The surface this binder covers is a mixed one: greasy and aromatic side chains on a helix, acidic and polar groups on neighbouring loops, and strands along one side. It belongs to a DUF4843 domain-containing protein from Odoribacteraceae, and the binder is a nanobody whose three CDR loops all reach it. Everything here, structures and outcomes alike, is computed from a model's view of the interface, not measured.

The target sequence is: MEIMKYFIYLVLIGFCFQSCEKQNIKPYGNDHYVQFTKLYTDTLNCSFFFYVDDQVDIPLEIKLIGDVFTEDTPLSLLVNERETTAPAALFDLPETFTFSKGQIKDTVYLRLNRAGIVEGDKTVYSLVVDIINNDHILVGEPNYSRRVLMVSNVVTKPDWWNAETEKALGKYTLKKFTKFKEVTQVGDLTGWTWNAKRIIALEFKNYLRKYEPEYTDEDGSIMWKNLPVMGS

The starting nanobody, and so the first parent sequence, is: QVQLAESGGGLVQPGGSLRLSCSASGGSSLILKMGWYRQAPGKQRELVASIRLYEPGGTNYADSVKGRFTISRDNVEKRVYLEMNNLKPEDTAVYYCNARAMLEHYWGQGTQVTVSS

Predicted complex (target, then binder):
Amino acid sequence: MEIMKYFIYLVLIGFCFQSCEKQNIKPYGNDHYVQFTKLYTDTLNCSFFFYVDDQVDIPLEIKLIGDVFTEDTPLSLLVNERETTAPAALFDLPETFTFSKGQIKDTVYLRLNRAGIVEGDKTVYSLVVDIINNDHILVGEPNYSRRVLMVSNVVTKPDWWNAETEKALGKYTLKKFTKFKEVTQVGDLTGWTWNAKRIIALEFKNYLRKYEPEYTDEDGSIMWKNLPVMGS
Amino acid sequence: QVQLAESGGGLVQPGGSLRLSCSASGGSSLILKMGWYRQAPGKQRELVASIRLYEPGGTNYADSVKGRFTISRDNVEKRVYLEMNNLKPEDTAVYYCNARAMLEHYWGQGTQVTVSS
Repeated sequence: MEIMKYFIYLVLIGFCFQSCEKQNIKPYGNDHYVQFTKLYTDTLNCSFFFYVDDQVDIPLEIKLIGDVFTEDTPLSLLVNERETTAPAALFDLPETFTFSKGQIKDTVYLRLNRAGIVEGDKTVYSLVVDIINNDHILVGEPNYSRRVLMVSNVVTKPDWWNAETEKALGKYTLKKFTKFKEVTQVGDLTGWTWNAKRIIALEFKNYLRKYEPEYTDEDGSIMWKNLPVMGS
Repeated sequence: QVQLAESGGGLVQPGGSLRLSCSASGGSSLILKMGWYRQAPGKQRELVASIRLYEPGGTNYADSVKGRFTISRDNVEKRVYLEMNNLKPEDTAVYYCNARAMLEHYWGQGTQVTVSS
């Protein structure tokens, strides 16, 4: 792809596109583009209130445009310092990640550390990471080259406690979710199938009925009696 | 009843590698976490590694094995693996698979790992 205006525009654009001008692809040397599968505007909301562990690996799905690699291939993410407010202690970003050979899609993991947020801190931090070029890959489409995480320890209703979840666990309350985490040691049902949600809700209900039958919710009602577990 | 089947133990020289496997079968309980514990003669059983099956960020390792051991999961096959690299004589122990449902732990019978020249 060629830039048609030369003098001033060559200077501004040329340094950005030197590596991709007119080069056609050798058999393995076909260009390999890697990008995230989600738009940069698809922000990940990560509250440590949702997690039971002190370290959490956040999956970021990536995909390859081009022929699959014949060997495991390195890639790198770079913290966007302008857009990132998260302190360095809040996350671990490996120096390199791997795109597995033979795959069109893969996942890289960004580790978040609870110890990076002081107890009682109500700040919501941004953590912005960009895929960068290296000797083996080119960054794909710009809107898919970045992911934005909003990281905190604020107490909020999780997005997965939606209408489907309410068919199993009933209406959200902070007391119910706190008890659910304590009993089940599970704090994030994002992406769970309906059957898995129903089973864990039934197990939670049965635990309360057997071991804490008088445990109440915030309104004074008996909590296990308010777990509908529909569609059983 | 959830039942656990372990495999992959054996005798290996220092610096060698082993891969342990554990599969869970049976029962109607949702298995939420799986992992490996080990017990050397005269020592307490200790956690080696664990992995949550449904949540991101769920791996945990004992300090003594970090960087050398890797736990992974296959949720379709309901199986976990422990890749054990750069093995040392102090890694010699019986390794037990553990699976956690909500409040219950299930244990395998154990597989012997011996690291000896």

Residues are numbered along each chain as shown. Each round edits the current parent sequence, which changes only when a variant is predicted to bind better.

Begin in CDR2. The binder's Y54 packs on the target's W192 and makes a backbone hydrogen bond to it, while P56 packs on the target's P59. Should Y54F/P56N be considered a gain-of-binding variant?

No, predicted binding is neutral, and the parent sequence stays. F54 still packs on W192, though without the backbone hydrogen bond. N56 keeps P59 and adds a hydrogen bond to the target's D188. Phenylalanine preserves the aromatic ring, which may be why little changes.

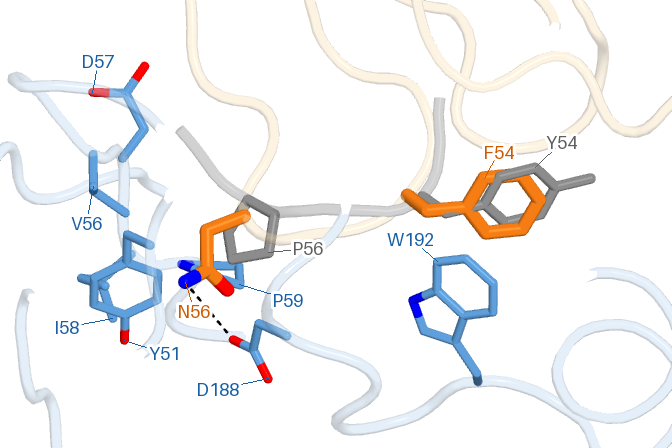
Y54F and P56N near target residues Y51, P59, D188 and W192, with old side chains gray, new ones orange and the target's residues blue. Each close-up shows one of several predicted models, with close polar atoms joined by dashes; the description keeps to bonds found in a majority of the models.

Binder R52, also in CDR2, forms a salt bridge with the target's D53, and its side chain hydrogen-bonds to the backbone of Q185. Nearby G58 has no steady target contact. Is the R52W/G58T variant a weaker or stronger partner for the target?

Weaker, by the model's prediction, so neither edit is kept. W52 packs on the target's V186 instead, T58 only grazes V56 and D57, and the binder's pose shifts. Tryptophan carries no charge to answer D53, a likely part of the loss, though the two edits are not separated.

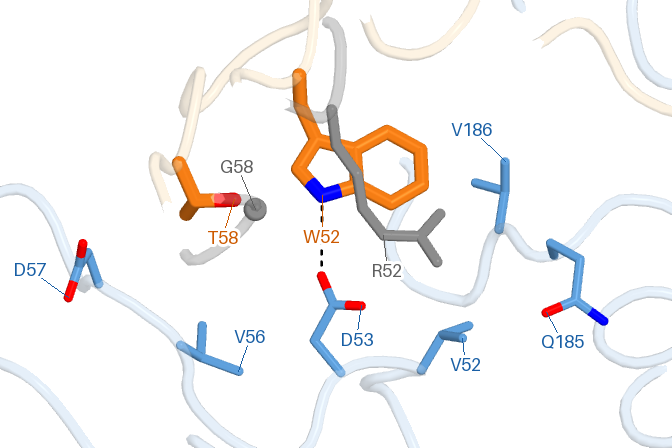
R52W and G58T near target residues D53, V56, D57, Q185 and V186.

In CDR1, binder L30 packs on the target's W192 and I200 and makes a backbone hydrogen bond to E203. E104, in CDR3, has no steady contact. We would like to know, if possible, whether the L30I/E104K variant should be considered a downgrade from the parent sequence.

No, the prediction is essentially a lateral move, and the parent sequence is unchanged. I30 keeps W192 and the backbone hydrogen bond, now packing on A196 and I199 as well. K104 touches nothing steadily, like E104 before it. Swapping one greasy side chain for another of equal size plausibly costs little here.

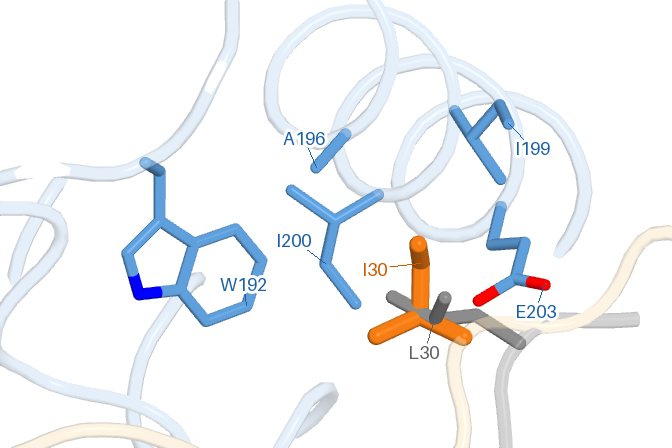
L30I near target residues W192, A196, I199, I200 and E203.

S29, in CDR1, only brushes the target's E203. G57, in CDR2, pairs backbone to backbone with the target's D57. Classify the effect of S29L/G57R on interface affinity: enhancing, neutral, or detrimental?

Enhancing, as predicted, and both edits are carried into a new parent sequence. L29 now packs on E203 and R57 packs on D57. Unedited residues gain too: L30 reaches I199, P56 reaches Y109 and L103 reaches V183. Arginine's positive charge suits the acidic D57, but the round cannot say which edit matters more.

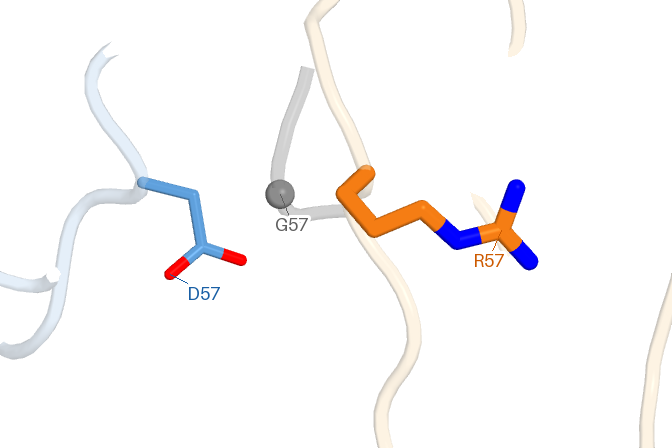
G57R beside target residue D57, with the old binder laid onto the new pose.

R52 still holds D53 and the backbone of Q185. In CDR3, R100 hydrogen-bonds through its side chain to the backbone of the target's T184 and packs on Q185. I'm sorry to bother you, but could you say whether R52W/R100S is a favourable change for binding the target?

No, unfavourable, and by a large predicted margin; the parent sequence stands. W52 merely skims D53, and S100 makes no steady contact. Two long, charged side chains have been replaced by uncharged ones, which probably explains the lost contacts, but the blame cannot be divided.

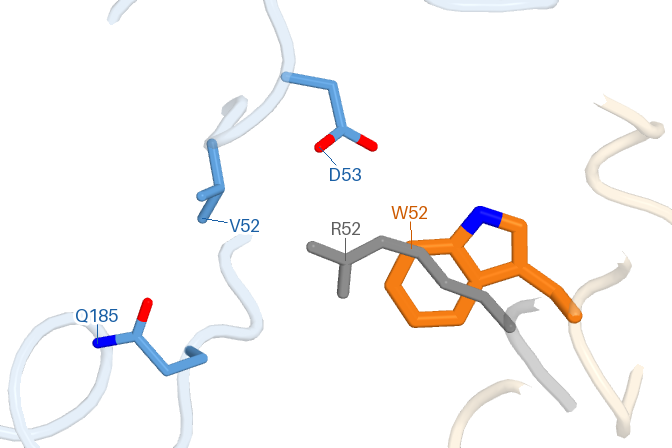
R52W near target residues V52, D53 and Q185.

L30 now packs on I199 and I200 and keeps its backbone hydrogen bond to E203, while Y54 holds W192 by packing and a backbone hydrogen bond. Should L30K/Y54V be considered a gain-of-binding variant?

No, it is predicted to lose binding heavily, and it is dropped. Neither K30 nor V54 keeps a steady contact. The pose shifts, and a new salt bridge from binder K33 to the target's D53 does not make up for the damage. A charged lysine is a poor match for a greasy patch, and valine lacks tyrosine's ring; either or both could be responsible.

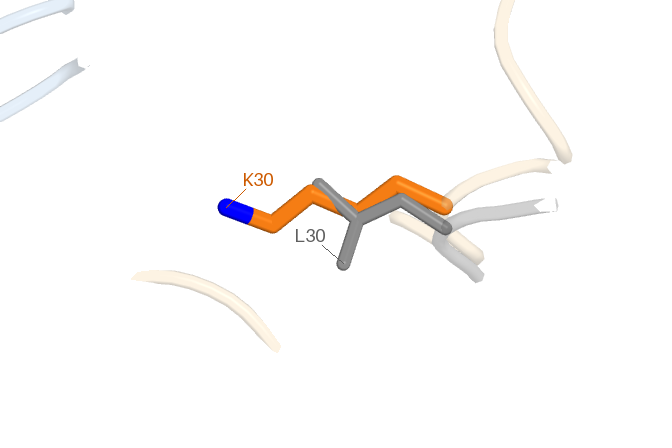
L30K with the old binder laid onto the new pose; no target residue lies close enough to be drawn.

The same two binder positions, with the same starting contacts, now take milder replacements. Is the L30I/Y54L variant a weaker or stronger partner for the target?

Much weaker, the model predicts, and the parent sequence is retained. I30 packs only on E203, losing I199 and I200. L54 still packs on W192, but the backbone hydrogen bonds at both positions are gone and the pose shifts. Reduced greasy contact around position 30 may contribute. L30I looked harmless in its earlier pairing, so its effect seems to depend on its surroundings.

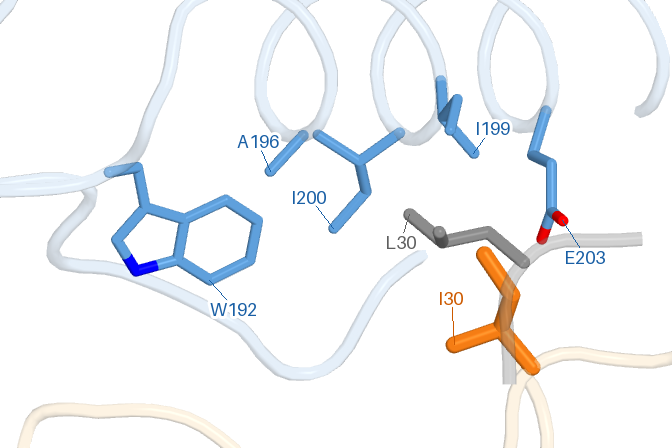
L30I near target residues W192, A196, I199, I200 and E203.

L32, in CDR1, packs on the target's V186 and I200. We would like to know, if possible, whether L32I should be considered a downgrade from the parent sequence.

No, an upgrade in the prediction, and I32 joins the parent sequence. As the only edit, it earns the credit. I32 packs on Q185 and V186 but gives up I200. Elsewhere, T59 gains a backbone hydrogen bond to the target's R111, while R100 loses its bond to the backbone of T184. These mixed gains and losses do not clearly explain the improvement.

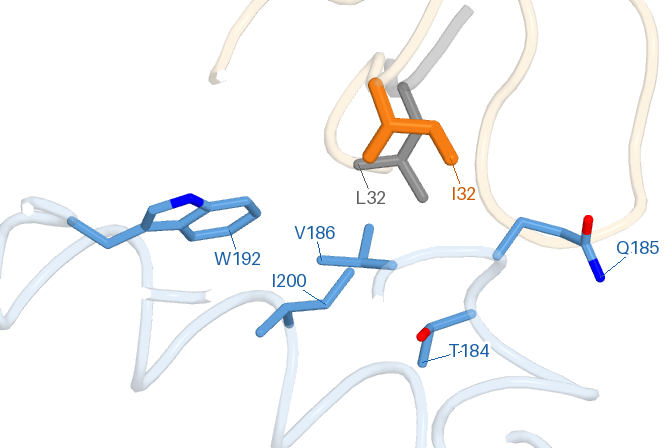
L32I near target residues T184, Q185, V186, W192 and I200.

L30 now packs on W192 and I200, with its backbone hydrogen bond to E203, and G58 just touches the target's D57. Classify the effect of L30I/G58S on interface affinity: enhancing, neutral, or detrimental?

Enhancing, according to the prediction, and both edits enter the parent sequence. I30 packs on W192, A196, I199 and I200 and keeps the backbone hydrogen bond. S58 hydrogen-bonds to D53 and to the backbone of Q55. K33 also forms a salt bridge with D53. Serine brings a polar group that glycine lacks, a plausible help, though the pair was tested together.

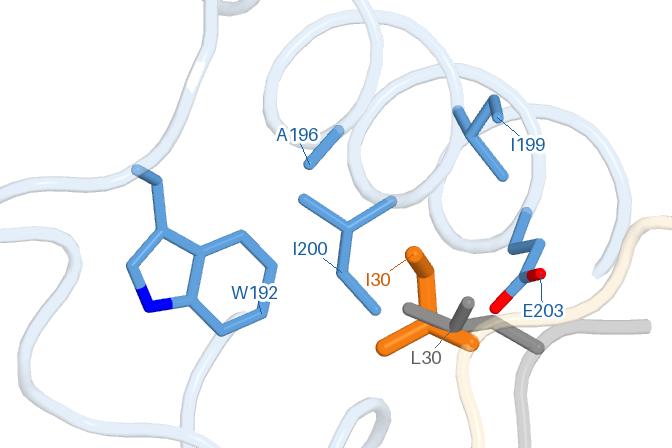
L30I near target residues W192, A196, I199, I200 and E203.

R57 now has a salt bridge with the target's D57 as well as backbone pairing, and packs on Y109. In CDR3, M102 packs on V183, T184, E203 and Y207. I'm sorry to trouble you again, but is R57D/M102E a favourable change for binding the target?

No, unfavourable, with a large predicted loss, so the parent sequence remains. The model cannot place this variant with confidence, so its new contacts can't be read. Charge offers a reasonable inference: both edits put an acid where the parent sequence sat beside a target acid, D57 in one case and E203 in the other.

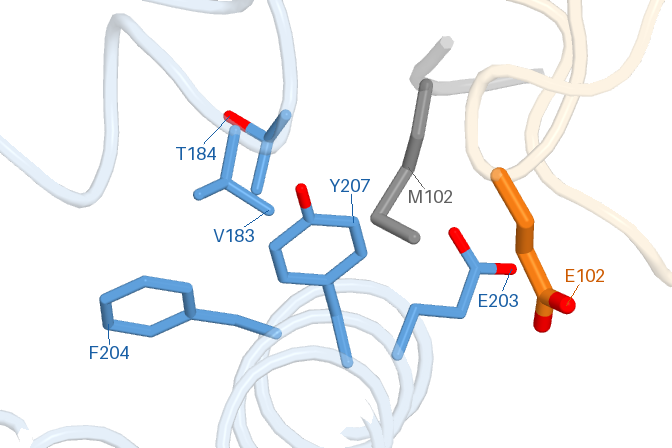
M102E near target residues V183, T184, E203, F204 and Y207, with the variant laid onto the earlier design's pose.

R52 keeps its salt bridge to D53 and its hydrogen bond to the backbone of Q185; neighbouring E55 only lightly touches P59 and D188. Should R52Y/E55V be considered a gain-of-binding variant?

No, it loses binding by a wide margin in the prediction, and the parent sequence holds. Again there is no trustworthy placement from which to read contacts. Tyrosine cannot supply arginine's positive charge to D53, which probably matters, but E55V may also play a part.

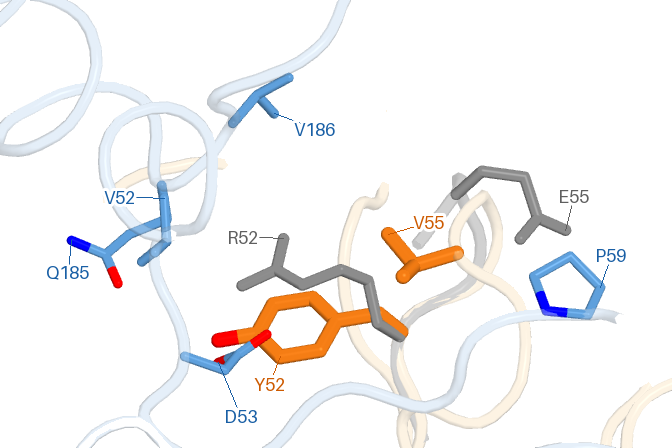
R52Y and E55V near target residues D53, P59, Q185 and V186, with the variant laid onto the earlier design's pose.

Y54 now only packs on W192, and L103, in CDR3, packs on the target's Q185 and Y207. Is the Y54N/L103I variant a weaker or stronger partner for the target?

Apparently neither, as modelled, and the parent sequence is kept. N54 still packs on W192, and I103 keeps Y207 but not Q185. T59 loses its backbone hydrogen bond to R111. The surviving contacts with W192 and Y207 may be enough to hold binding level.

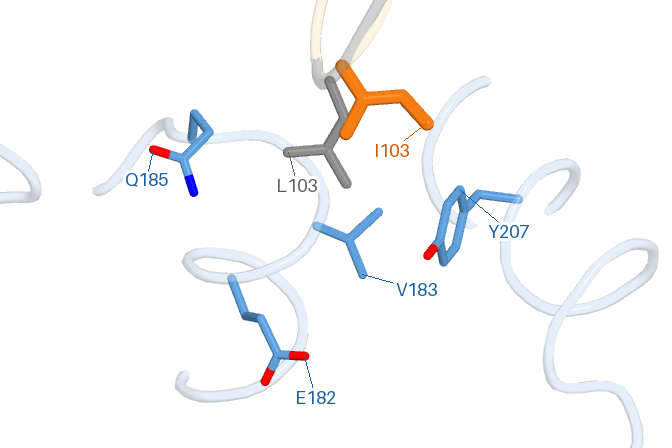
L103I near target residues E182, V183, Q185 and Y207.

L29 packs on the target's E203, and R52 makes its usual contacts with D53 and the backbone of Q185. We would like to know, if possible, whether L29Y/R52M should be considered a downgrade from the parent sequence.

Yes, a steep downgrade in the prediction, and neither edit is adopted. Y29 still packs on E203, but M52 has only fleeting contact with D53, Q185 and V186. E55 gains contacts with P59 and Y109, without rescuing the design. Methionine has no charge to pair with D53, a likely contributor.

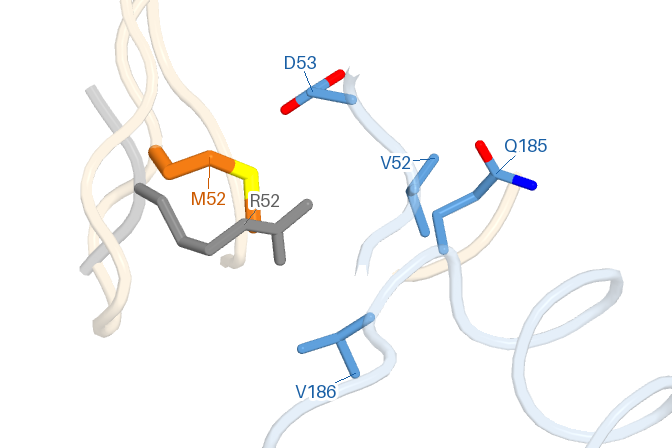
R52M near target residues V52, D53, Q185 and V186.

Now R52 is edited alone, to the other long, positively charged side chain. Classify the effect of R52K on interface affinity: enhancing, neutral, or detrimental?

Detrimental, the model expects, though less severely than in the previous round; the parent sequence stays. K52 keeps the salt bridge with D53 but loses the hydrogen bond to the backbone of Q185. The pose shifts, and I32 no longer packs on V186. Positive charge alone, it seems, does not fully replace arginine.

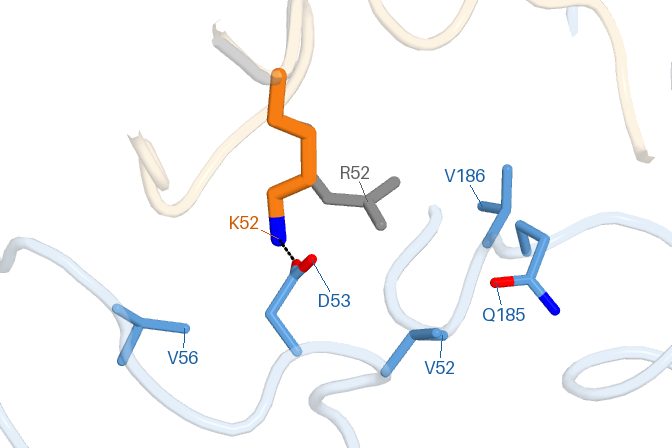
R52K near target residues V52, D53, V56, Q185 and V186.

S28, in CDR1, lightly touches the target's I199 and E203, while L103 packs on Q185 and Y207. Forgive one more question, but could you say whether S28Y/L103W is a favourable change for binding the target?

No, unfavourable in the prediction, and the parent sequence is unaltered. Y28 touches no more than S28 did. W103 packs on V183 and Y207 but leaves Q185, while M102 loses Y207. The bulky tryptophan may disturb its neighbour, though S28Y cannot be ruled out as a cause.

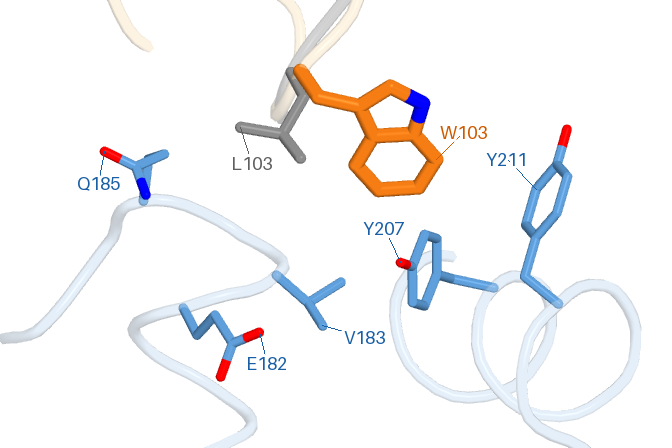
L103W near target residues E182, V183, Q185, Y207 and Y211.

The best design overall is therefore the parent sequence left by L30I/G58S. It differs from the start by S29L, L30I, L32I, G57R and G58S, and is predicted to bind far better: QVQLAESGGGLVQPGGSLRLSCSASGGSLIIIKMGWYRQAPGKQRELVASIRLYEPRSTNYADSVKGRFTISRDNVEKRVYLEMNNLKPEDTAVYYCNARAMLEHYWGQGTQVTVSS

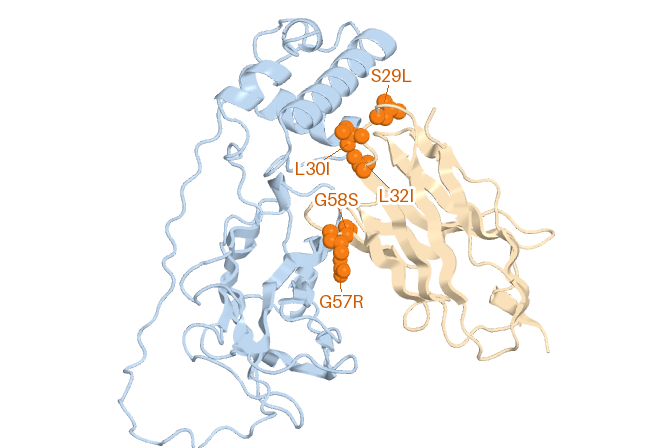
The whole final complex, with the target pale blue, the binder pale orange, and the side chains that differ from the start shown as orange spheres.

What does this target want from a binder? The predictions favor arginine at binder position 52, where it meets D53 and the backbone of Q185. Every replacement tried there fared worse, and lysine, tested alone, shows that keeping the charge is not enough. They also favor a positive residue at 57, facing the target's D57, and a small polar serine at 58, though both arrived with partners.

In CDR1, greasy side chains suit positions 29, 30 and 32. Isoleucine at 32 has the clearest support, having been tested alone; at 30 its value varied with the surrounding sequence. Position 54 should keep its packing on W192: phenylalanine and asparagine were tolerated in their pairings, while valine and leucine appeared in poor ones. In CDR3, M102 and L103 supply greasy contacts around V183 and Y207, where isoleucine at 103 seemed tolerable and tryptophan doubtful.

The predictions advise against uncharged residues at 52, lysine at 30, and acids at 57 or 102, with the caution that all but some of the edits at 52 were judged only in company.